How does a binder grip a surface where greasy side chains sit beside charged and polar ones? This site on an Arm DNA-binding domain-containing protein from Pseudomonadota is largely helical, mixing leucine and methionine with glutamate, serine and threonine, with strand and loop residues alongside. The binder is a nanobody. Every verdict here on whether binding rises, falls or holds is computed rather than measured, as is every structure.

The target: MRLTDIAVKNAKPSEKPTKISDGKGLYLLVHPNGSKYWQAAYRFDGKQKVYSIGTYPAVSLAEARTSLLEMKSLLASGIDPLQQKRL

The starting nanobody: EVQLVESGGGLVQPGGSLRLSCAASGFTVSDALMSWVRQAPGKGLEWVSYIGIHAFMMNYADSVKGRFTISRDNSKNTLYLQMNSLRAEDTASYYCARLAITKTERNVWGQGTLVTVSS

Structure prediction before any mutation:
Amino acid sequence: MRLTDIAVKNAKPSEKPTKISDGKGLYLLVHPNGSKYWQAAYRFDGKQKVYSIGTYPAVSLAEARTSLLEMKSLLASGIDPLQQKRL
Amino acid sequence: EVQLVESGGGLVQPGGSLRLSCAASGFTVSDALMSWVRQAPGKGLEWVSYIGIHAFMMNYADSVKGRFTISRDNSKNTLYLQMNSLRAEDTASYYCARLAITKTERNVWGQGTLVTVSS
């Protein structure tokens, strides 16, 4: 189930970092100190990688979703968002 | 209709600089994922740089990092590539592209501008 703006705002910290999925590899990482980070998991050249988009609320849910779409477009074009030597 | 027109290519000596321009029409460059791609003679396409809708989505190929700078000027609706410390291996046709980020979009390419780095 996709996140809502309310769910993101109200996400509560736990003793351990927790990941709350928005789908398609995008998730909100909630740190025990209450900080919230947008991250996206992906694969490139057979390797599992994580792209750090930014911190909520400076990066909104809508902006994180746009960044995920851009990340997927880069991947479809053979470009690693984390900067790699080859296409 | 969406169009991209590159300019600013030419002949330059090693160590020199050039600034490429990509004039856009039919859309706003700051609302799009934009990229520079190059093709050296007899070789395949090589990604050079991208800049996303939000500035935190920006990166360079290792081969040009520290020498090339991607930027845009929204008042002129133009994407730039500042190329410094040019080397012979930078000789290529340089293409500006708008990369599709939705299923209803298609990639749009410019016609290219030739950069030749030679003594």

Numbering is sequential along each chain, with no antibody scheme. Each candidate modifies the incumbent, the best design so far.

What happens with L33→F in CDR1 and T104→S in CDR3? Predicted affinity is about the same, so the starting design stays. F33 keeps leucine's contacts with target E70 and L74 and adds S73, while position 104 has no steady contact either way. Elsewhere, binder M57 trades target S67 for M71, and binder I53 stops packing against target E70.

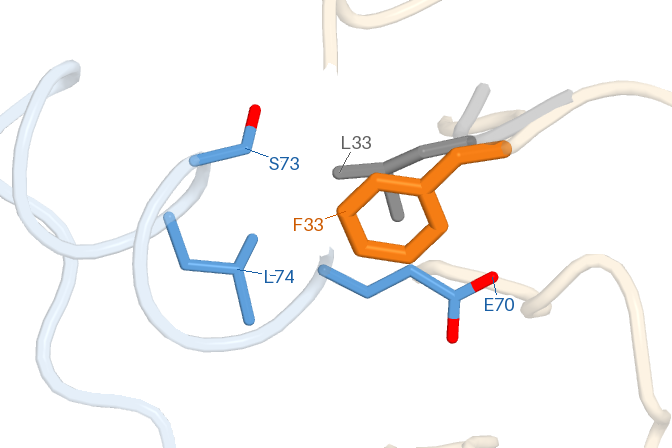
L33→F near target E70, S73 and L74, with the old side chain gray, the new one orange and target residues blue. These views use one predicted model apiece and draw its polar contacts as dashes; the text follows the consensus of the predictions, so the two can differ.

How about L33→T with L99→V in CDR3? This candidate ranks far worse and is dropped. L33 rests against target E70 and L74, while L99 only grazes the surface. The new complex cannot be modelled reliably, so lost hydrophobic cover from the smaller side chains is just a plausible explanation.

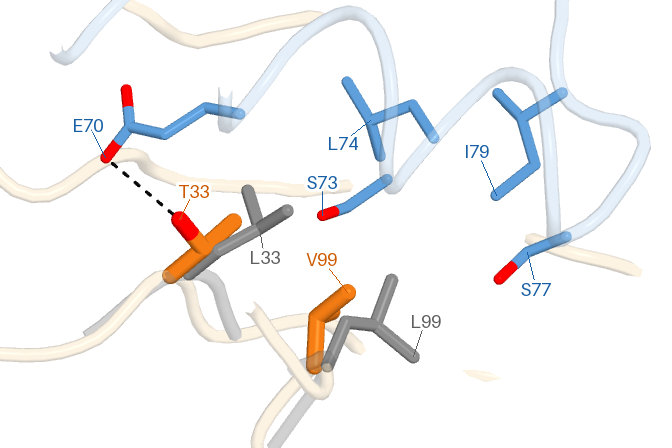
L33→T and L99→V near target E70, S73, L74, S77 and I79.

What do Y50→K and I53→L do in CDR2? The nanobody is predicted to bind far more weakly, with no dependable placement. In the incumbent, Y50 lies against target L74 and P81 and hydrogen-bonds to the P81 backbone, while binder I53 holds target E70 through packing and a backbone hydrogen bond. Lysine's charge may suit the nonpolar patch poorly, though either substitution could be responsible.

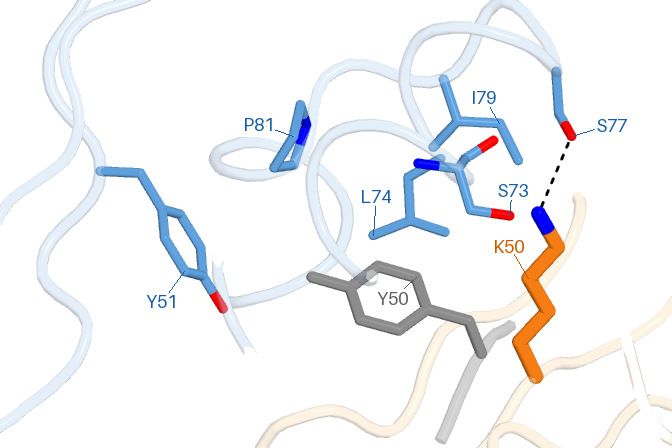
Y50→K near target Y51, S73, L74, S77, I79 and P81.

Does pairing F56→Y in CDR2 with L99→F change anything? The ranking barely moves, and neither is kept. Y56 retains the ring's contacts with target I53 and V59 and adds a hydrogen bond to S67. F99 settles against target L74, S77 and I79, which leucine only brushed. Extra contacts need not raise predicted affinity.

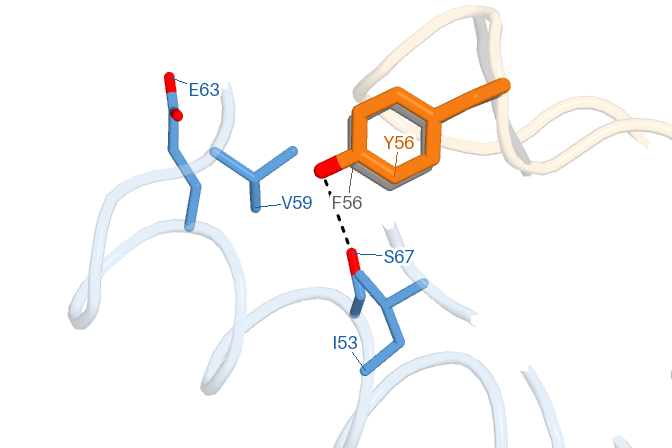
F56→Y near target I53, V59, E63 and S67.

And if F56→Y comes with I101→T in CDR3? Predicted affinity is lower, and no trustworthy complex emerges. Since Y56 is tolerated in the previous pairing, suspicion falls on position 101. Isoleucine there leans on target L69 and E70, a contact that smaller, more polar threonine may struggle to maintain.

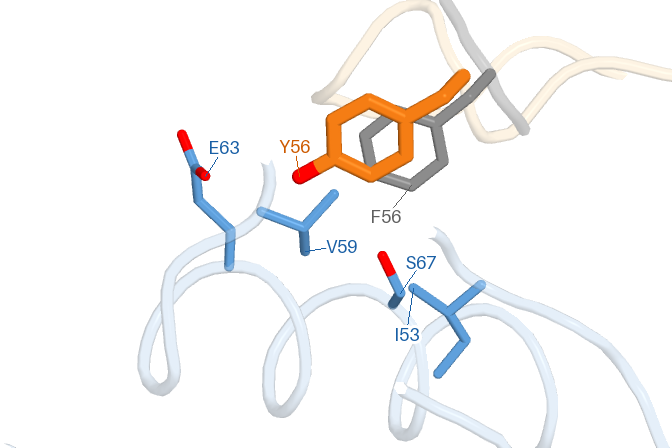
F56→Y beside target I53, V59, E63 and S67.

What of N59→Y in CDR2, again with I101→T? This pair ranks worse, leaving the binding geometry uncertain. It replaces the asparagine that hydrogen-bonds to the backbone of target P81, as well as the isoleucine against target L69 and E70. Either loss could matter.

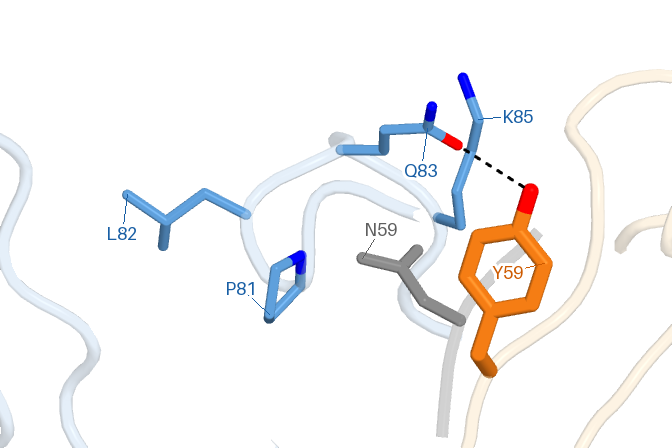
N59→Y near target P81, L82, Q83 and K85.

How do N59→T and I101→E fare at the same positions? The candidate is predicted to bind far worse. There is no reliable structure to inspect, but glutamate would put a negative charge where isoleucine meets target L69 and the acidic E70. The hydrogen bond from binder N59 may also be forfeited.

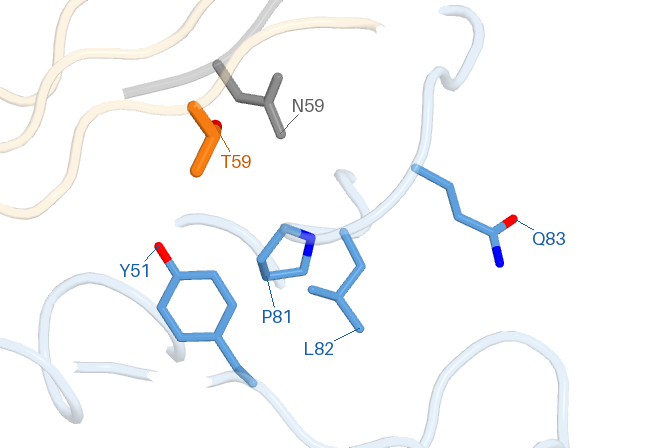
N59→T near target Y51, P81, L82 and Q83.

What follows from A32→S in CDR1 and F56→I? The design is predicted to bind more tightly and becomes the incumbent, carrying both forward. I56 keeps phenylalanine's contacts with target I53 and V59 and adds E63, while binder M57 picks up target M71. Position 32 has no steady contact before or after. A branched aliphatic side chain may fit this hydrophobic patch better than a ring, though an indirect effect of S32 remains possible.

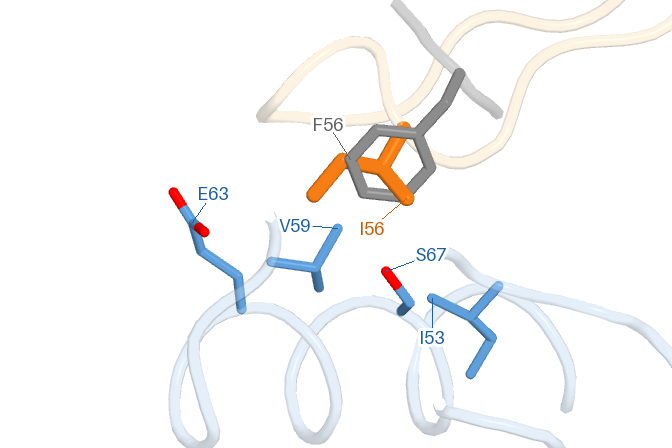
F56→I near target I53, V59, E63 and S67.

Where do I56→L and I101→A leave the new incumbent? They lower its predicted affinity and are discarded. L56 touches the same target residues as isoleucine, and the backbones of binder L56 and M58 gain hydrogen bonds to target Y51. However, A101 gives up target E70 and merely skims S73, and binder I53 loses target T66. The lost packing may outweigh the new bonds.

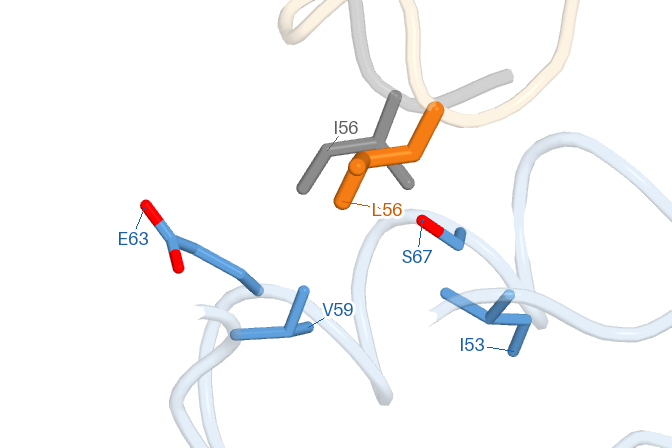
I56→L near target I53, V59, E63 and S67.

What about I56→S with N107→K in CDR3? Predicted affinity is far lower. Serine loses isoleucine's packing against target I53, V59 and E63, and binder Y50 no longer packs against target P81. Residue 107 hardly reaches target S77 in either form, so the vacated hydrophobic patch is the likelier cause.

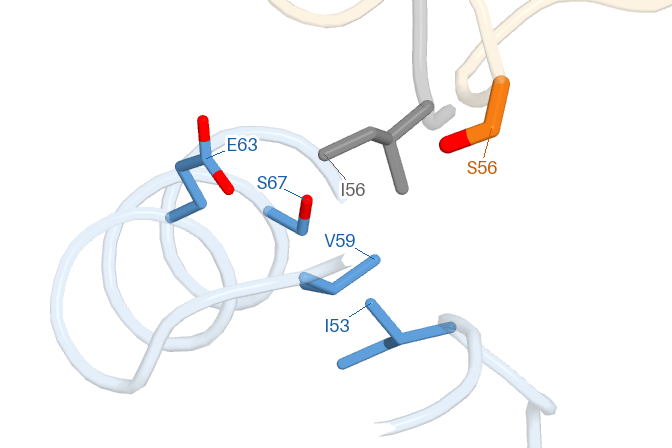
I56→S near target I53, V59, E63 and S67.

How does the interface take Y50→S and, in CDR3, A100→S? The candidate ranks worse. S100 preserves the backbone hydrogen bond to target S73, but S50 loses target P81 and only grazes L74. Binder M57 also shifts from target S67 and M71 to E70. Removing the large aromatic ring probably explains more than adding a hydroxyl at 100.

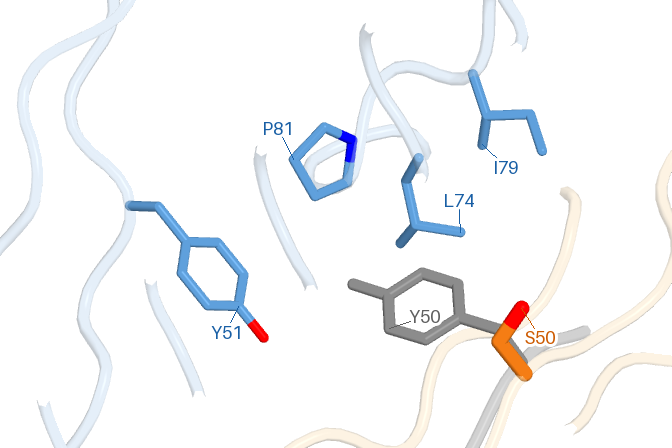
Y50→S near target Y51, L74, I79 and P81.

What if L33→F returns, with M58→L in CDR2? This candidate is predicted to bind better, and both substitutions enter the incumbent. F33 again adds target S73 to E70 and L74, while L58 loses methionine's faint touch on target Y51. Binder M57 gains target E70, but binder I53 stops packing there and Y50 lets go of target P81. Since F33 brought no gain earlier, L58 or the changed background may matter; the contacts do not settle it.

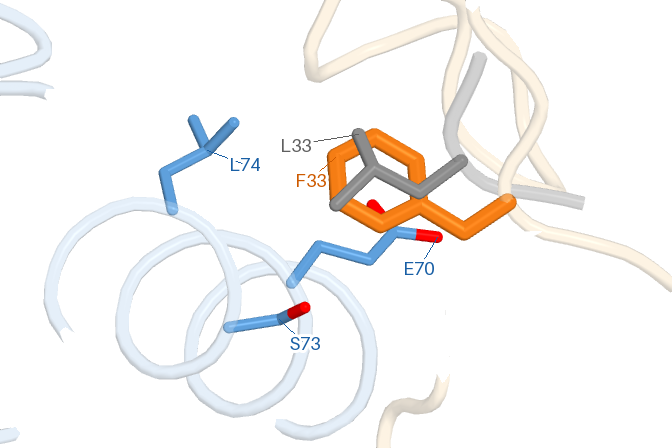
L33→F beside target E70, S73 and L74.

What comes of two aromatics, S32→F and I56→Y? The design ranks far worse and cannot be placed with confidence. Position 32 has no steady target contact, so a bulky ring might disturb the loop itself. Tyrosine also replaces isoleucine against target I53, V59 and E63, although its earlier tolerance cautions against blaming it alone.

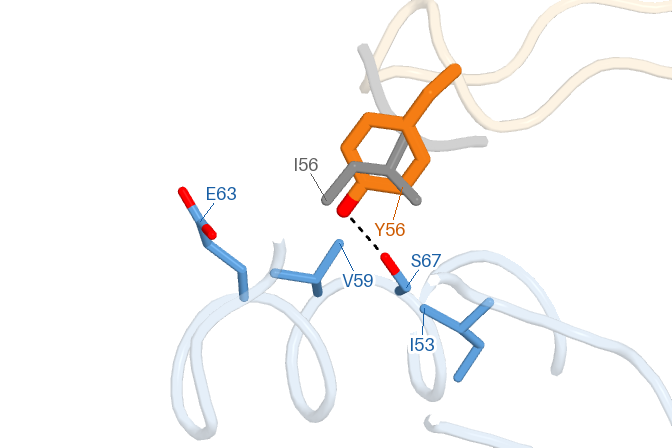
I56→Y near target I53, V59, E63 and S67.

How do F33→H and I56→V compare with the incumbent? Binding is predicted to be far weaker, with no clear docking geometry. Histidine brings a more polar ring to the spot beside target L74, and valine trims a carbon from the side chain facing target I53 and V59. Both could erode hydrophobic contact.

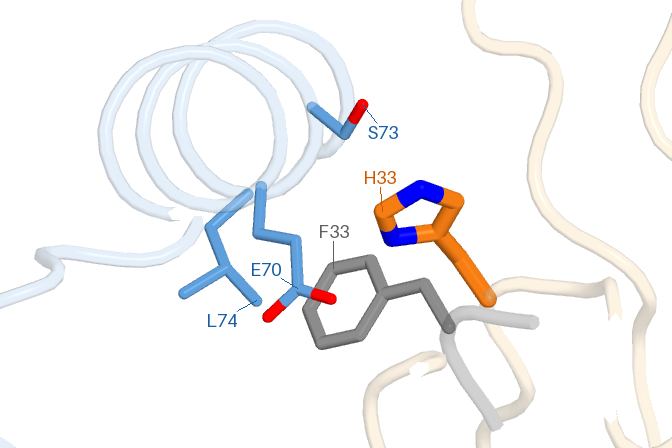
F33→H near target E70, S73 and L74.

What is the effect of A55→S and M57→F in CDR2? Predicted affinity is lower. F57 keeps methionine's contacts with target Y51, S67, E70 and M71 and adds L74 and P81, while binder Y50 regains its hydrogen bond to target P81. Position 55 has no steady contact either way. These contacts do not explain the decline, though flexible methionine may fit with less strain.

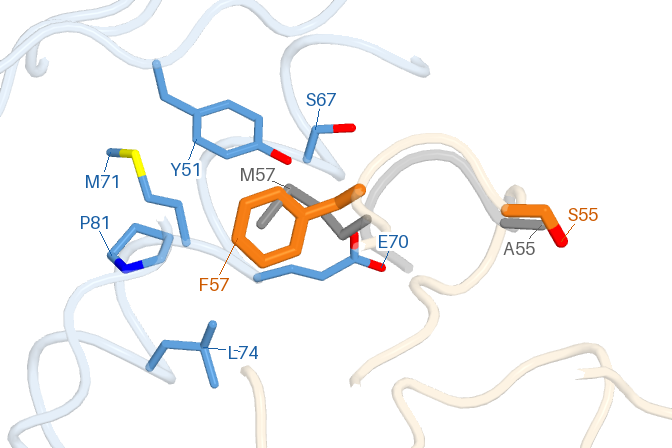
M57→F and A55→S with target Y51, S67, E70, M71, L74 and P81.

Does combining F33→V with I101→W shift the balance? It does: the candidate ranks worse. V33 holds target E70 and L74 but loses S73, and tryptophan reaches only target L69 and E70, as isoleucine does. Binder Y50 recovers target P81, and binder I53 its packing on target E70, apparently without offsetting a poorer fit at one or both substituted positions.

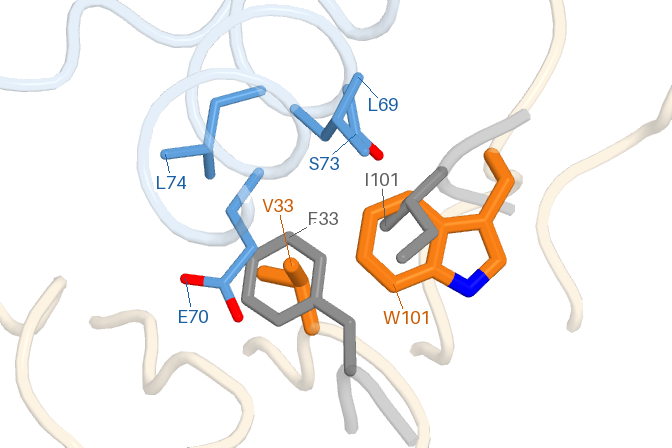
F33→V and I101→W near target L69, E70, S73 and L74.

What about I53→Y with the reversion L58→M? The nanobody is predicted to bind more weakly. Y53 keeps target T66 and the backbone hydrogen bond to E70 and adds E63, while position 58 makes no steady contact. Binder H54 gains a hydrogen bond to target E63 but loses T66, and binder I56 loses target I53. The ring may displace its neighbours, or the reversion may act indirectly.

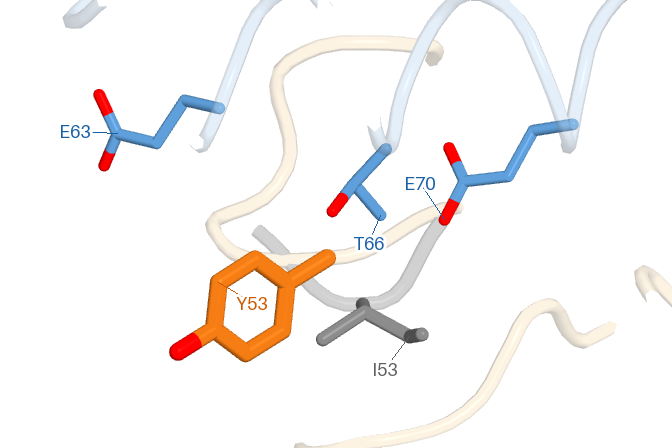
I53→Y near target E63, T66 and E70.

The best design overall carries A32→S, L33→F, F56→I and M58→L. It ranks far better than the start, and its predicted interface is moderately confident.

Its sequence: EVQLVESGGGLVQPGGSLRLSCAASGFTVSDSFMSWVRQAPGKGLEWVSYIGIHAIMLNYADSVKGRFTISRDNSKNTLYLQMNSLRAEDTASYYCARLAITKTERNVWGQGTLVTVSS

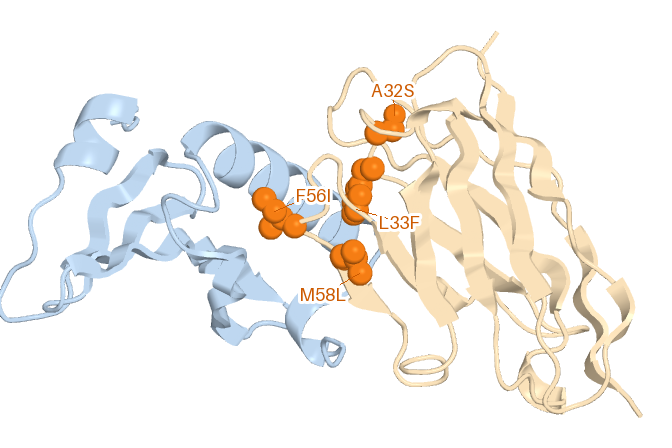
The final complex, with the target pale blue, the binder pale orange and side chains that differ from the start as orange spheres.

For this target, the predictions favor well-sized hydrophobic side chains supported by backbone hydrogen bonds. CDR2 carries much of the interface: I56 meets target I53, V59 and E63, flexible M57 spans target Y51, S67, E70 and M71, H54 rests on target E63 and T66, and aromatic Y50 covers target L74. From the other loops, F33 lies across target E70, S73 and L74, and I101 against target L69 and E70, while framework W47 touches target I79. The backbones of binder I53 and A100 bond to target E70 and S73, respectively.

Because the substitutions come in pairs, preferences at single positions remain inferences. The predictions favor isoleucine at binder positions 53, 56 and 101, phenylalanine or leucine at 33, tyrosine at 50 and methionine at 57. They disfavor small or polar replacements at 33 and 56, small or charged ones at 50 and 101, and bulky rings at 32, 53, 57 and 101, even where a ring touches more of the target.